# Side-chain swaps in a nanobody against thioredoxin

The binder covers a patch of Enterobacterales thioredoxin where a short helix, bearing a proline and a tryptophan, runs alongside loops next to the redox-active cysteines.

Target sequence: MSELKKYDENNFCEIERYSGVSVVRLYADWCAPCRQSDVFFREFARQLPEDIRTGVVNVILAPTLTWKYDIASIPVTLFFRQGQLVKRAYGPKSISELSRDLMGAKDQQAYH

Starting nanobody: QVQLVESGGGLVQAGDSLRLSCAASGLTVPPTSMGWFRQAPGREREFVASISVLTGTTYGTDSVKGRFAISRDNAKNTMYLQMNSLKPEDTAVYYCAARALGRTGSFTNYWGQGTQVTVSS

Here is the predicted structure of the unmutated complex.
Amino acid sequence: MSELKKYDENNFCEIERYSGVSVVRLYADWCAPCRQSDVFFREFARQLPEDIRTGVVNVILAPTLTWKYDIASIPVTLFFRQGQLVKRAYGPKSISELSRDLMGAKDQQAYH
Amino acid sequence: QVQLVESGGGLVQAGDSLRLSCAASGLTVPPTSMGWFRQAPGREREFVASISVLTGTTYGTDSVKGRFAISRDNAKNTMYLQMNSLKPEDTAVYYCAARALGRTGSFTNYWGQGTQVTVSS
Repeated sequence: MSELKKYDENNFCEIERYSGVSVVRLYADWCAPCRQSDVFFREFARQLPEDIRTGVVNVILAPTLTWKYDIASIPVTLFFRQGQLVKRAYGPKSISELSRDLMGAKDQQAYH
Repeated sequence: QVQLVESGGGLVQAGDSLRLSCAASGLTVPPTSMGWFRQAPGREREFVASISVLTGTTYGTDSVKGRFAISRDNAKNTMYLQMNSLKPEDTAVYYCAARALGRTGSFTNYWGQGTQVTVSS
């Protein structure tokens, strides 16, 4: 099993500089909805092509990112395209919900 | 009741230094982070710097990097902003802020009333 990369204030620039698509989940260890949805995010990420970056942020260890991206609650899945945040998907999510959110994030330019 | 009280603002000349303080009280849940924002006349409030309460990791906006340093004294529950090499464009009301994560996973922001910093040329 590949481990999900852990991002924090020191390395989040890797997401912000990436020209492709990134999907990042924000969580805390004691958060029950986060724990309940962890397996779905891990399986979702495992299925993705290697050119889509995936990772996680523990908001207790890296809380300044929650200021930067105006995060209202956890769990949340953040979708980036070309280093820019395009979607915040709040709440525990199934694999099918995450897949729909990803498709929307990749296709935003097609609607404008 | 949560209170954030700023102090240390004032009128200074370009090139001077100031140290802002923020004393926090009444927090029933420790904040995850604290920070400073500022608002100049006619402009929107902008982020200046923040610090992680647990780790002490800091982050500052590009316009103040190298000149401003945020720090926190855990024992006194007080946050500081050391402002060096002040410029007239740093003139603003500076707000202390704290961000707490509730048991339901929701963030709550707390704001101070602000302290005026005026930098004359």

Numbering runs sequentially along each chain, without an antibody scheme. The structures are computed, as is every judgment of whether a swap helps, hurts or leaves binding alone.

At the outset, the binder's CDR1 and CDR2 sit over the target's Pro63 and Thr64, its framework and CDR3 meet Trp67, and CDR3 pairs backbone to backbone with the target's Ala72 and Ile74. Each round modifies the current lead, initially this starting design.

## Round 1: F107Q

The binder with F107Q is predicted to underperform the current lead. In CDR3, Phe107 lies against the target's Val59, Thr66, Ile71 and Ala72. Glutamine keeps the backbone bond to Ala72 and hydrogen-bonds to the Ile71 backbone, but loses Val59, while the binder's Arg99 gives up its own Ile71 bond. A polar amide seems a poor replacement for the greasy ring.

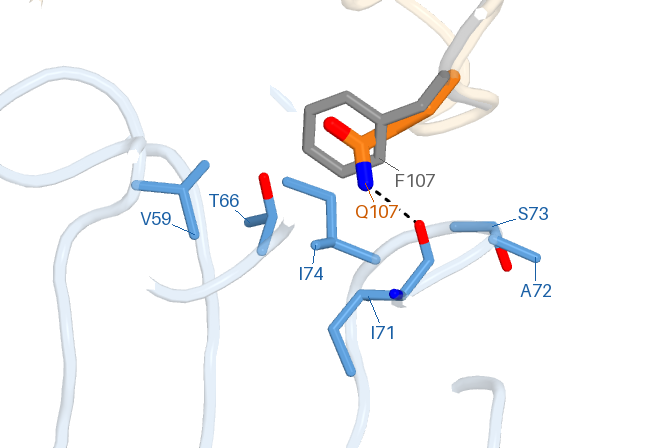
F107Q beside the target's Val59, Thr66, Ile71 and Ala72, with the old side chain gray, the new one orange and target residues blue. Each close-up shows one of several predicted models, with close polar atoms joined by dashes; the text follows the consensus of the predictions, so the two can differ.

## Round 2: S52K

The modelled interaction of the S52K variant loses strength against the current lead. Ser52, in CDR2, rests on the target's Pro63. Lysine keeps that contact, adding a salt bridge to Glu9 and a hydrogen bond to the Leu61 backbone. These may not repay the cost of confining a long, charged chain.

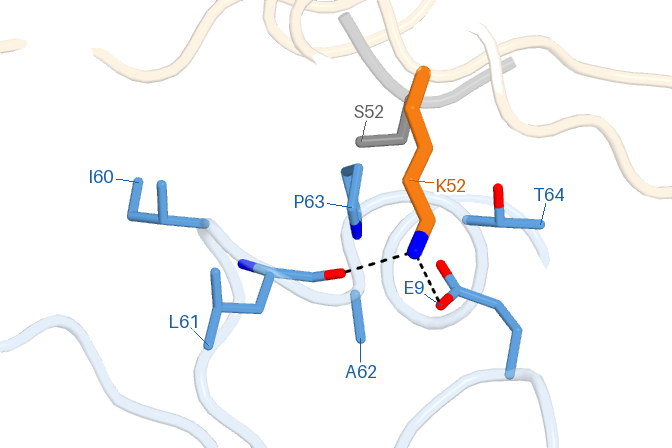
S52K near the target's Glu9, Leu61 and Pro63.

## Round 3: S52L/N109I

The S52L/N109I variant is expected to bind far more weakly than the current lead. Ser52 touches the target's Pro63, and CDR3's Asn109 touches Trp67. With both replaced, the binder has no reliable placement, so there are no new contacts to read, and neither swap can be singled out.

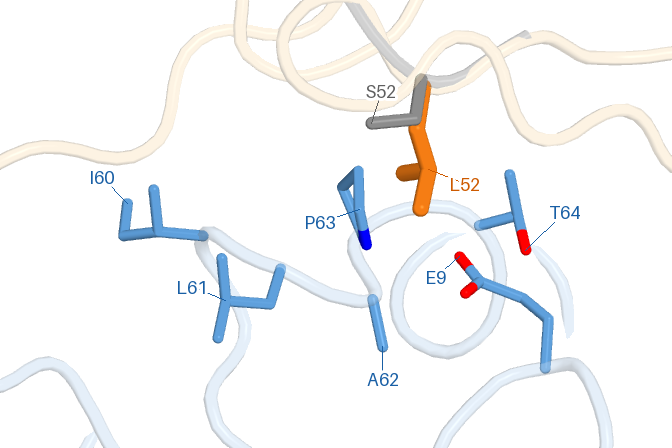
S52L, laid onto the earlier design's pose, near the target's Leu61, Pro63 and Thr64.

## Round 4: Y59M

In silico, Y59M should leave affinity about unchanged. CDR2's Tyr59 leans on the target's Thr64; methionine does too, and also reaches Glu9. The ring appears dispensable, but the current lead keeps it.

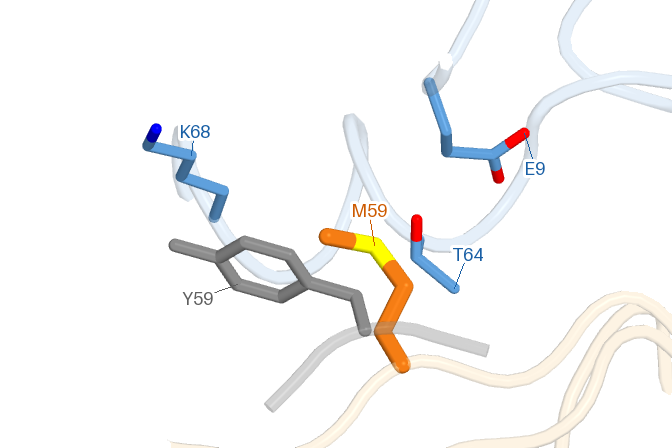
Y59M beside the target's Glu9 and Thr64.

## Round 5: T32I

For T32I, the computed verdict is an improved binder, which becomes the current lead. Both residues at this CDR1 position contact the target's Pro63, but isoleucine offers more hydrocarbon and no hydroxyl, probably a better match for proline's ring. Elsewhere, the binder's Phe107 gains contact with Ser73 and Ile74, while its Arg99 loses a hydrogen bond to Thr66.

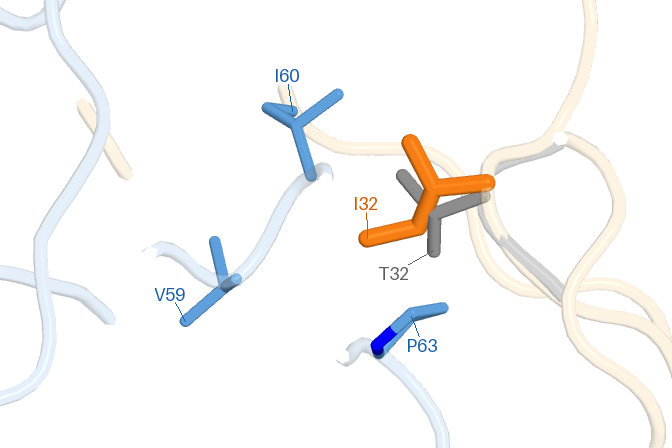
T32I beside the target's Val59, Ile60 and Pro63.

## Round 6: F107D

With F107D, the complex is expected to form far less readily than the current lead's. Phe107 now spans the target's Val59, Thr66 and Ile71 through Ile74, whereas the aspartate variant finds no dependable pose. A short, charged side chain presumably cannot fill this largely nonpolar site.

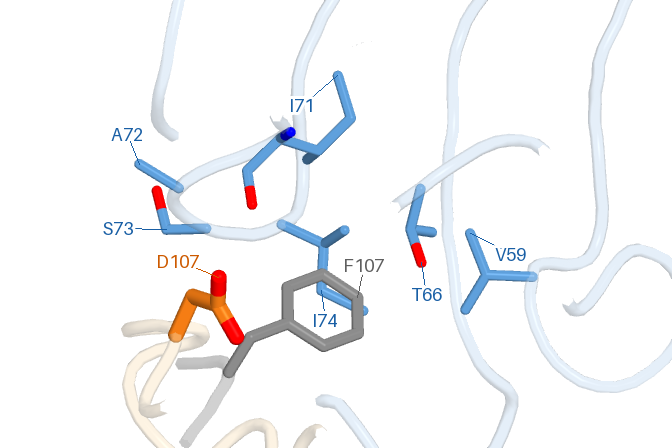
F107D among the target's Val59, Thr66, Ile71 and Ile74.

## Round 7: G102A

The binder with G102A is predicted to match the current lead. Glycine and alanine at this CDR3 position both only graze the target's Trp30, so the methyl group apparently adds little. Gly102 stays.

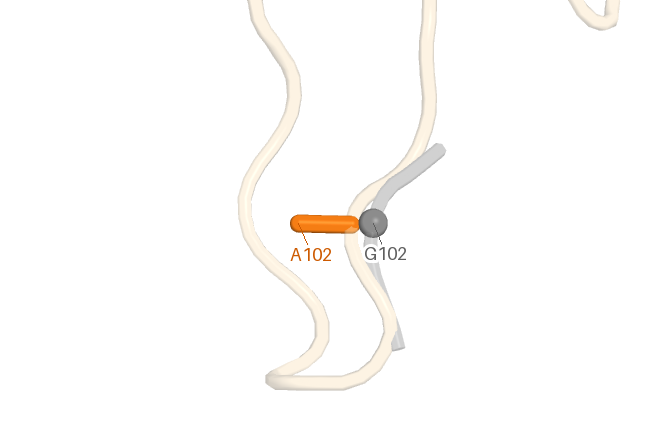
G102A, with no target residue close enough to be drawn.

## Round 8: S52T/G105L

The modelled interaction of S52T/G105L gains strength over the current lead, and both swaps carry forward. Thr52 retains serine's contact with the target's Pro63. In CDR3, Gly105 offers only a backbone bond to Ile74; leucine keeps it and settles against the target's Trp30, Cys31, Pro33 and Ile74. The binder's Phe47 also meets Thr64, and its Arg99 hydrogen-bonds to Thr66. Covering the hydrophobic patch is a plausible source of the gain, though neither swap is tested alone.

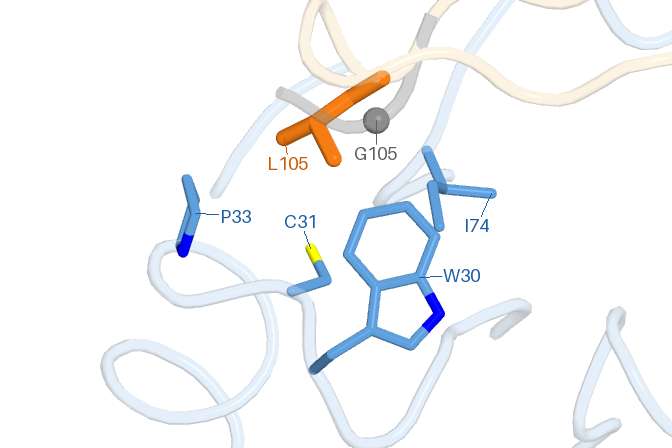
G105L beside the target's Trp30, Cys31, Pro33 and Ile74.

## Round 9: Y59H

The Y59H variant is expected to bind on par with the current lead, which stays as it is. The binder's Tyr59 now touches the target's Glu9 and Thr64, and histidine keeps only Glu9. Together with the methionine result, this suggests a forgiving position.

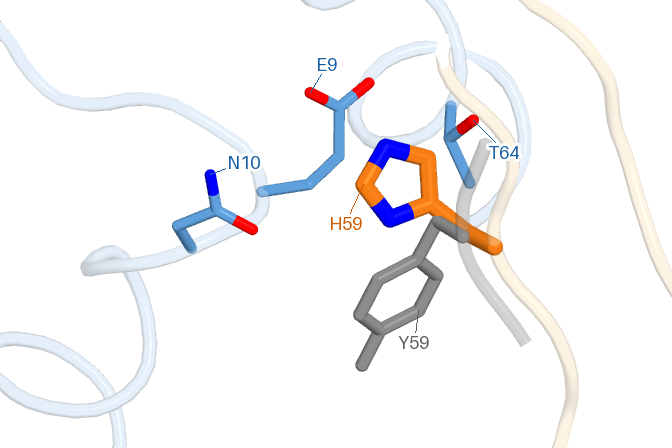
Y59H near the target's Glu9, Asn10 and Thr64.

## Round 10: F107Y

In silico, F107Y should lower affinity sharply. Tyrosine preserves the backbone bond to the target's Ala72 and much of phenylalanine's footprint, but loses Val59 and Ile74. The site probably has neither room nor a partner for the hydroxyl. Like glutamine and aspartate, tyrosine brings polarity where plain hydrocarbon seems preferred.

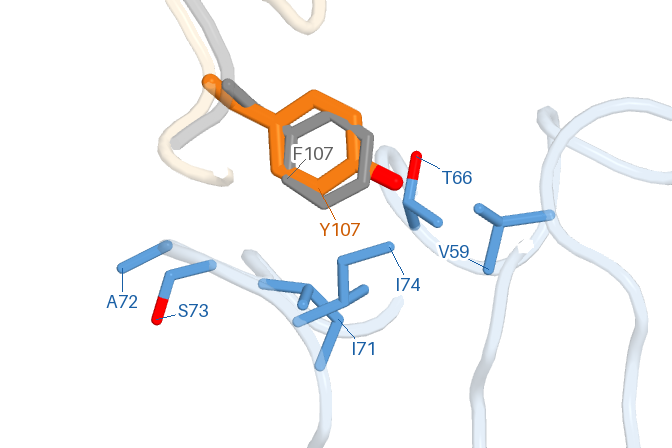
F107Y among the target's Val59, Thr66, Ile71 and Ile74.

## Round 11: S33D

For S33D, the computed verdict is an impaired binder. In the current lead, CDR1's Ser33 nestles against the target's Pro63 and Trp67. Aspartate keeps Pro63 and hydrogen-bonds to Thr64 and Trp67, but no longer lies snugly on the tryptophan. Stripping water from a carboxylate likely costs more than those bonds return.

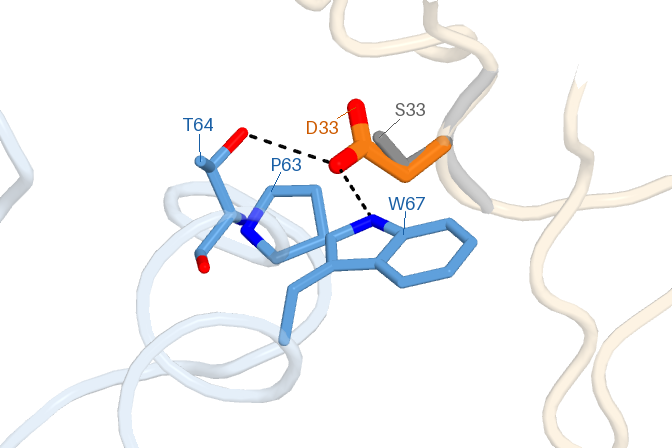
S33D beside the target's Pro63, Thr64 and Trp67.

## Round 12: S33V

With S33V, the complex is expected to form more readily, making this variant the current lead. Valine touches the target's Pro63 and Trp67 just as serine does, and the binder's Arg99 loses its bond to the Thr66 backbone. The gain probably comes from presenting a compact, nonpolar surface to both rings, which also fits aspartate's poorer showing.

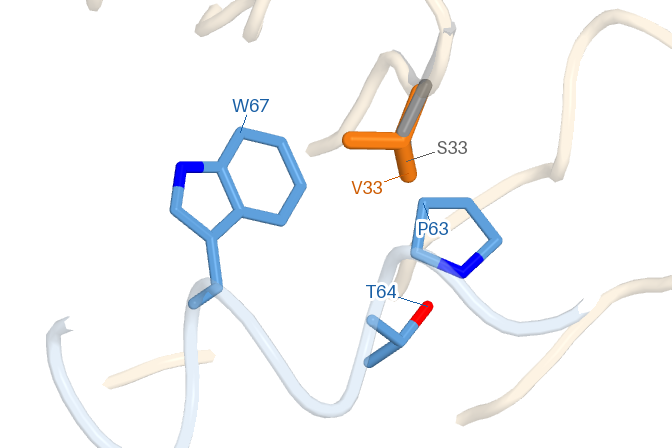
S33V beside the target's Pro63, Thr64 and Trp67.

## Round 13: L54V/T104S

The binder with L54V/T104S is predicted to match the current lead, and neither swap is kept. In CDR2, valine maintains leucine's contact with the target's Ile60. In CDR3, neither threonine nor serine engages the target consistently.

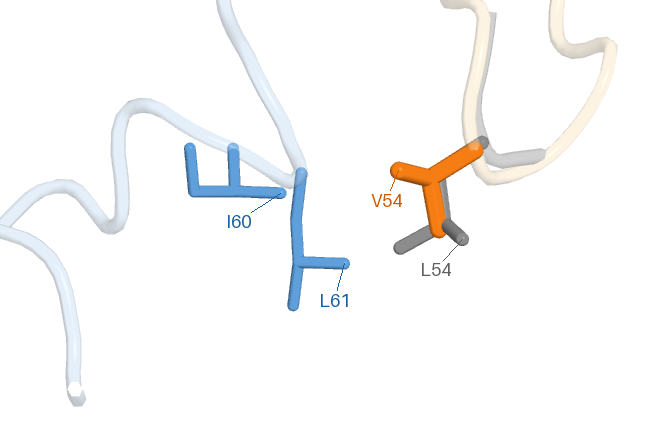
L54V near the target's Ile60 and Leu61.

## Round 14: M34V

The modelled interaction of M34V keeps the strength of the current lead. Either residue at this CDR1 position merely brushes the target's Trp67. The binder's Arg99 regains its bond to the Thr66 backbone without evident benefit, and Met34 stays.

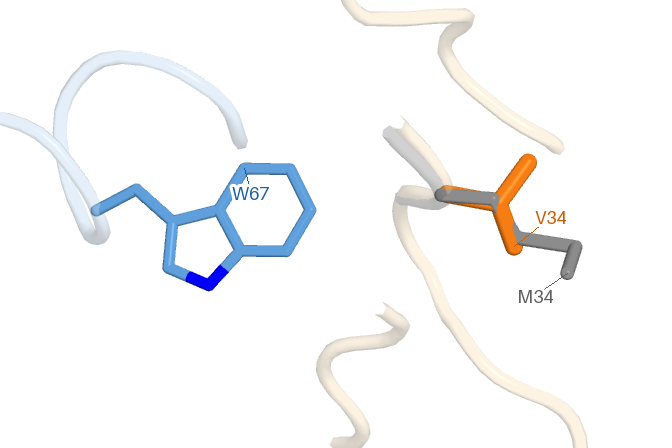
M34V near the target's Trp67.

## Round 15: I32K

The I32K variant is predicted to show weaker binding than the current lead. Lysine keeps isoleucine's contact with the target's Pro63 and extends to Ile60, and the binder's Arg99 again bonds to the Thr66 backbone. Yet the charge finds no partner beside these nonpolar residues, which may explain why isoleucine beats lysine as well as threonine.

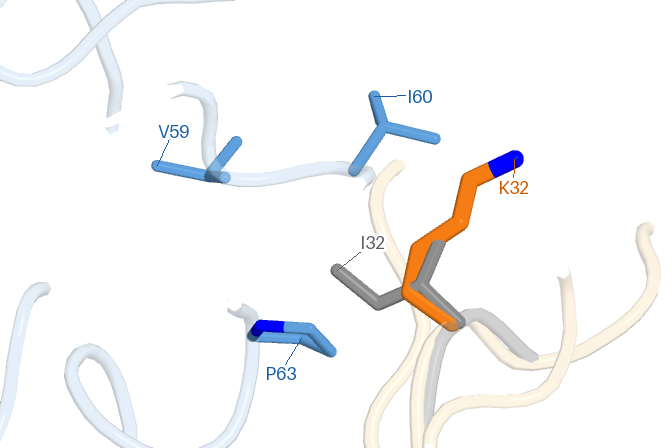
I32K beside the target's Val59, Ile60 and Pro63.

## Round 16: L105Y

In silico, L105Y should not appreciably alter affinity. Tyrosine reproduces leucine's contacts with the target's Trp30, Cys31, Pro33 and Ile74, backbone bond included. This patch seems to accept either an aliphatic or an aromatic cover. Leu105 stays.

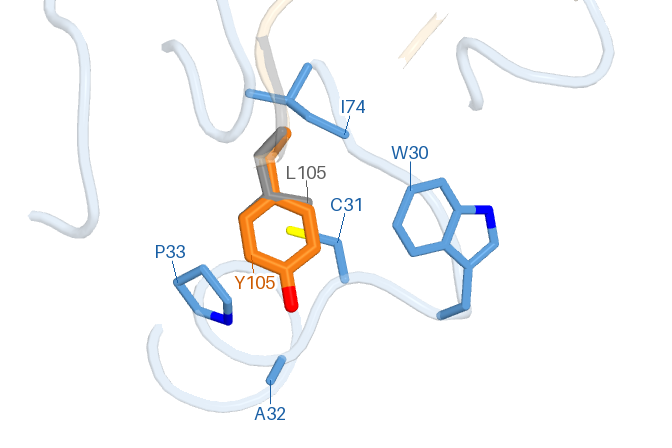
L105Y beside the target's Trp30, Cys31, Pro33 and Ile74.

## Round 17: V29I/S106R

For V29I/S106R, the computed verdict is an equivalent binder, and the current lead stands. Position 29 in CDR1 makes no lasting target contact with either side chain, while arginine at 106 in CDR3, like serine, only skims the target's Ala72 and Ser73.

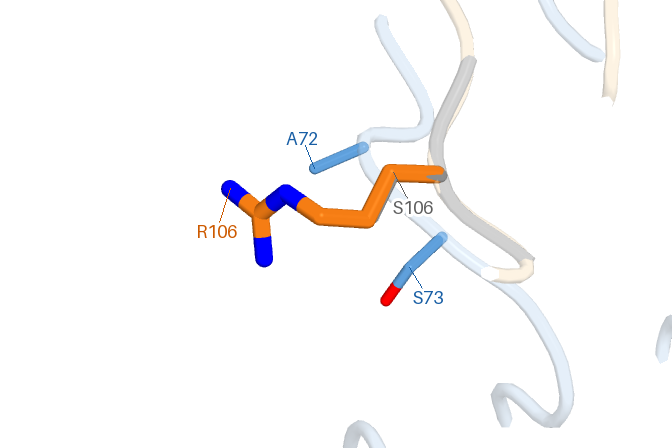
S106R near the target's Ala72 and Ser73.

## The final design and what the target wants

The best design carries T32I/S33V/S52T/G105L. It is predicted to bind far better than the starting nanobody, with a confidently modelled interface.

Final sequence: QVQLVESGGGLVQAGDSLRLSCAASGLTVPPIVMGWFRQAPGREREFVASITVLTGTTYGTDSVKGRFAISRDNAKNTMYLQMNSLKPEDTAVYYCAARALGRTLSFTNYWGQGTQVTVSS

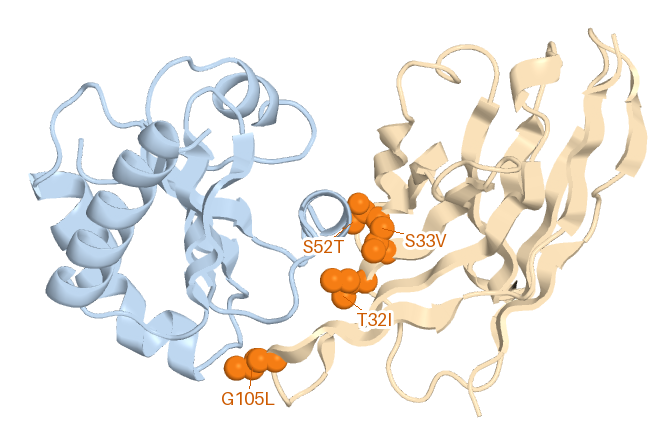
The final complex, with the target pale blue, the binder pale orange and side chains that differ from the start shown as orange spheres.

The predictions favor nonpolar cover in three places. Over the target's Pro63 and Trp67, they favor branched hydrocarbon at binder positions 32 and 33, with a small residue such as threonine at 52. Between the target's Val59, Thr66 and Ile71 through Ile74, they favor phenylalanine at 107 over every replacement tried. On the target's Trp30, Cys31, Pro33 and Ile74, leucine or tyrosine serves at 105.

The binder's backbone at 105 and 107 pairs with the target's Ile74 and Ala72, while its Phe37, Ala97 and Arg99 flank Trp67, though these last three are never varied. Binder positions 29, 34, 54, 59, 102, 104 and 106 tolerate the swaps tried.

The things to avoid are lysine at 32 or 52, aspartate at 33, and polar groups at 107, even a single hydroxyl. In these models, a new hydrogen bond or salt bridge does not make up for a poor match to the target's nonpolar surface.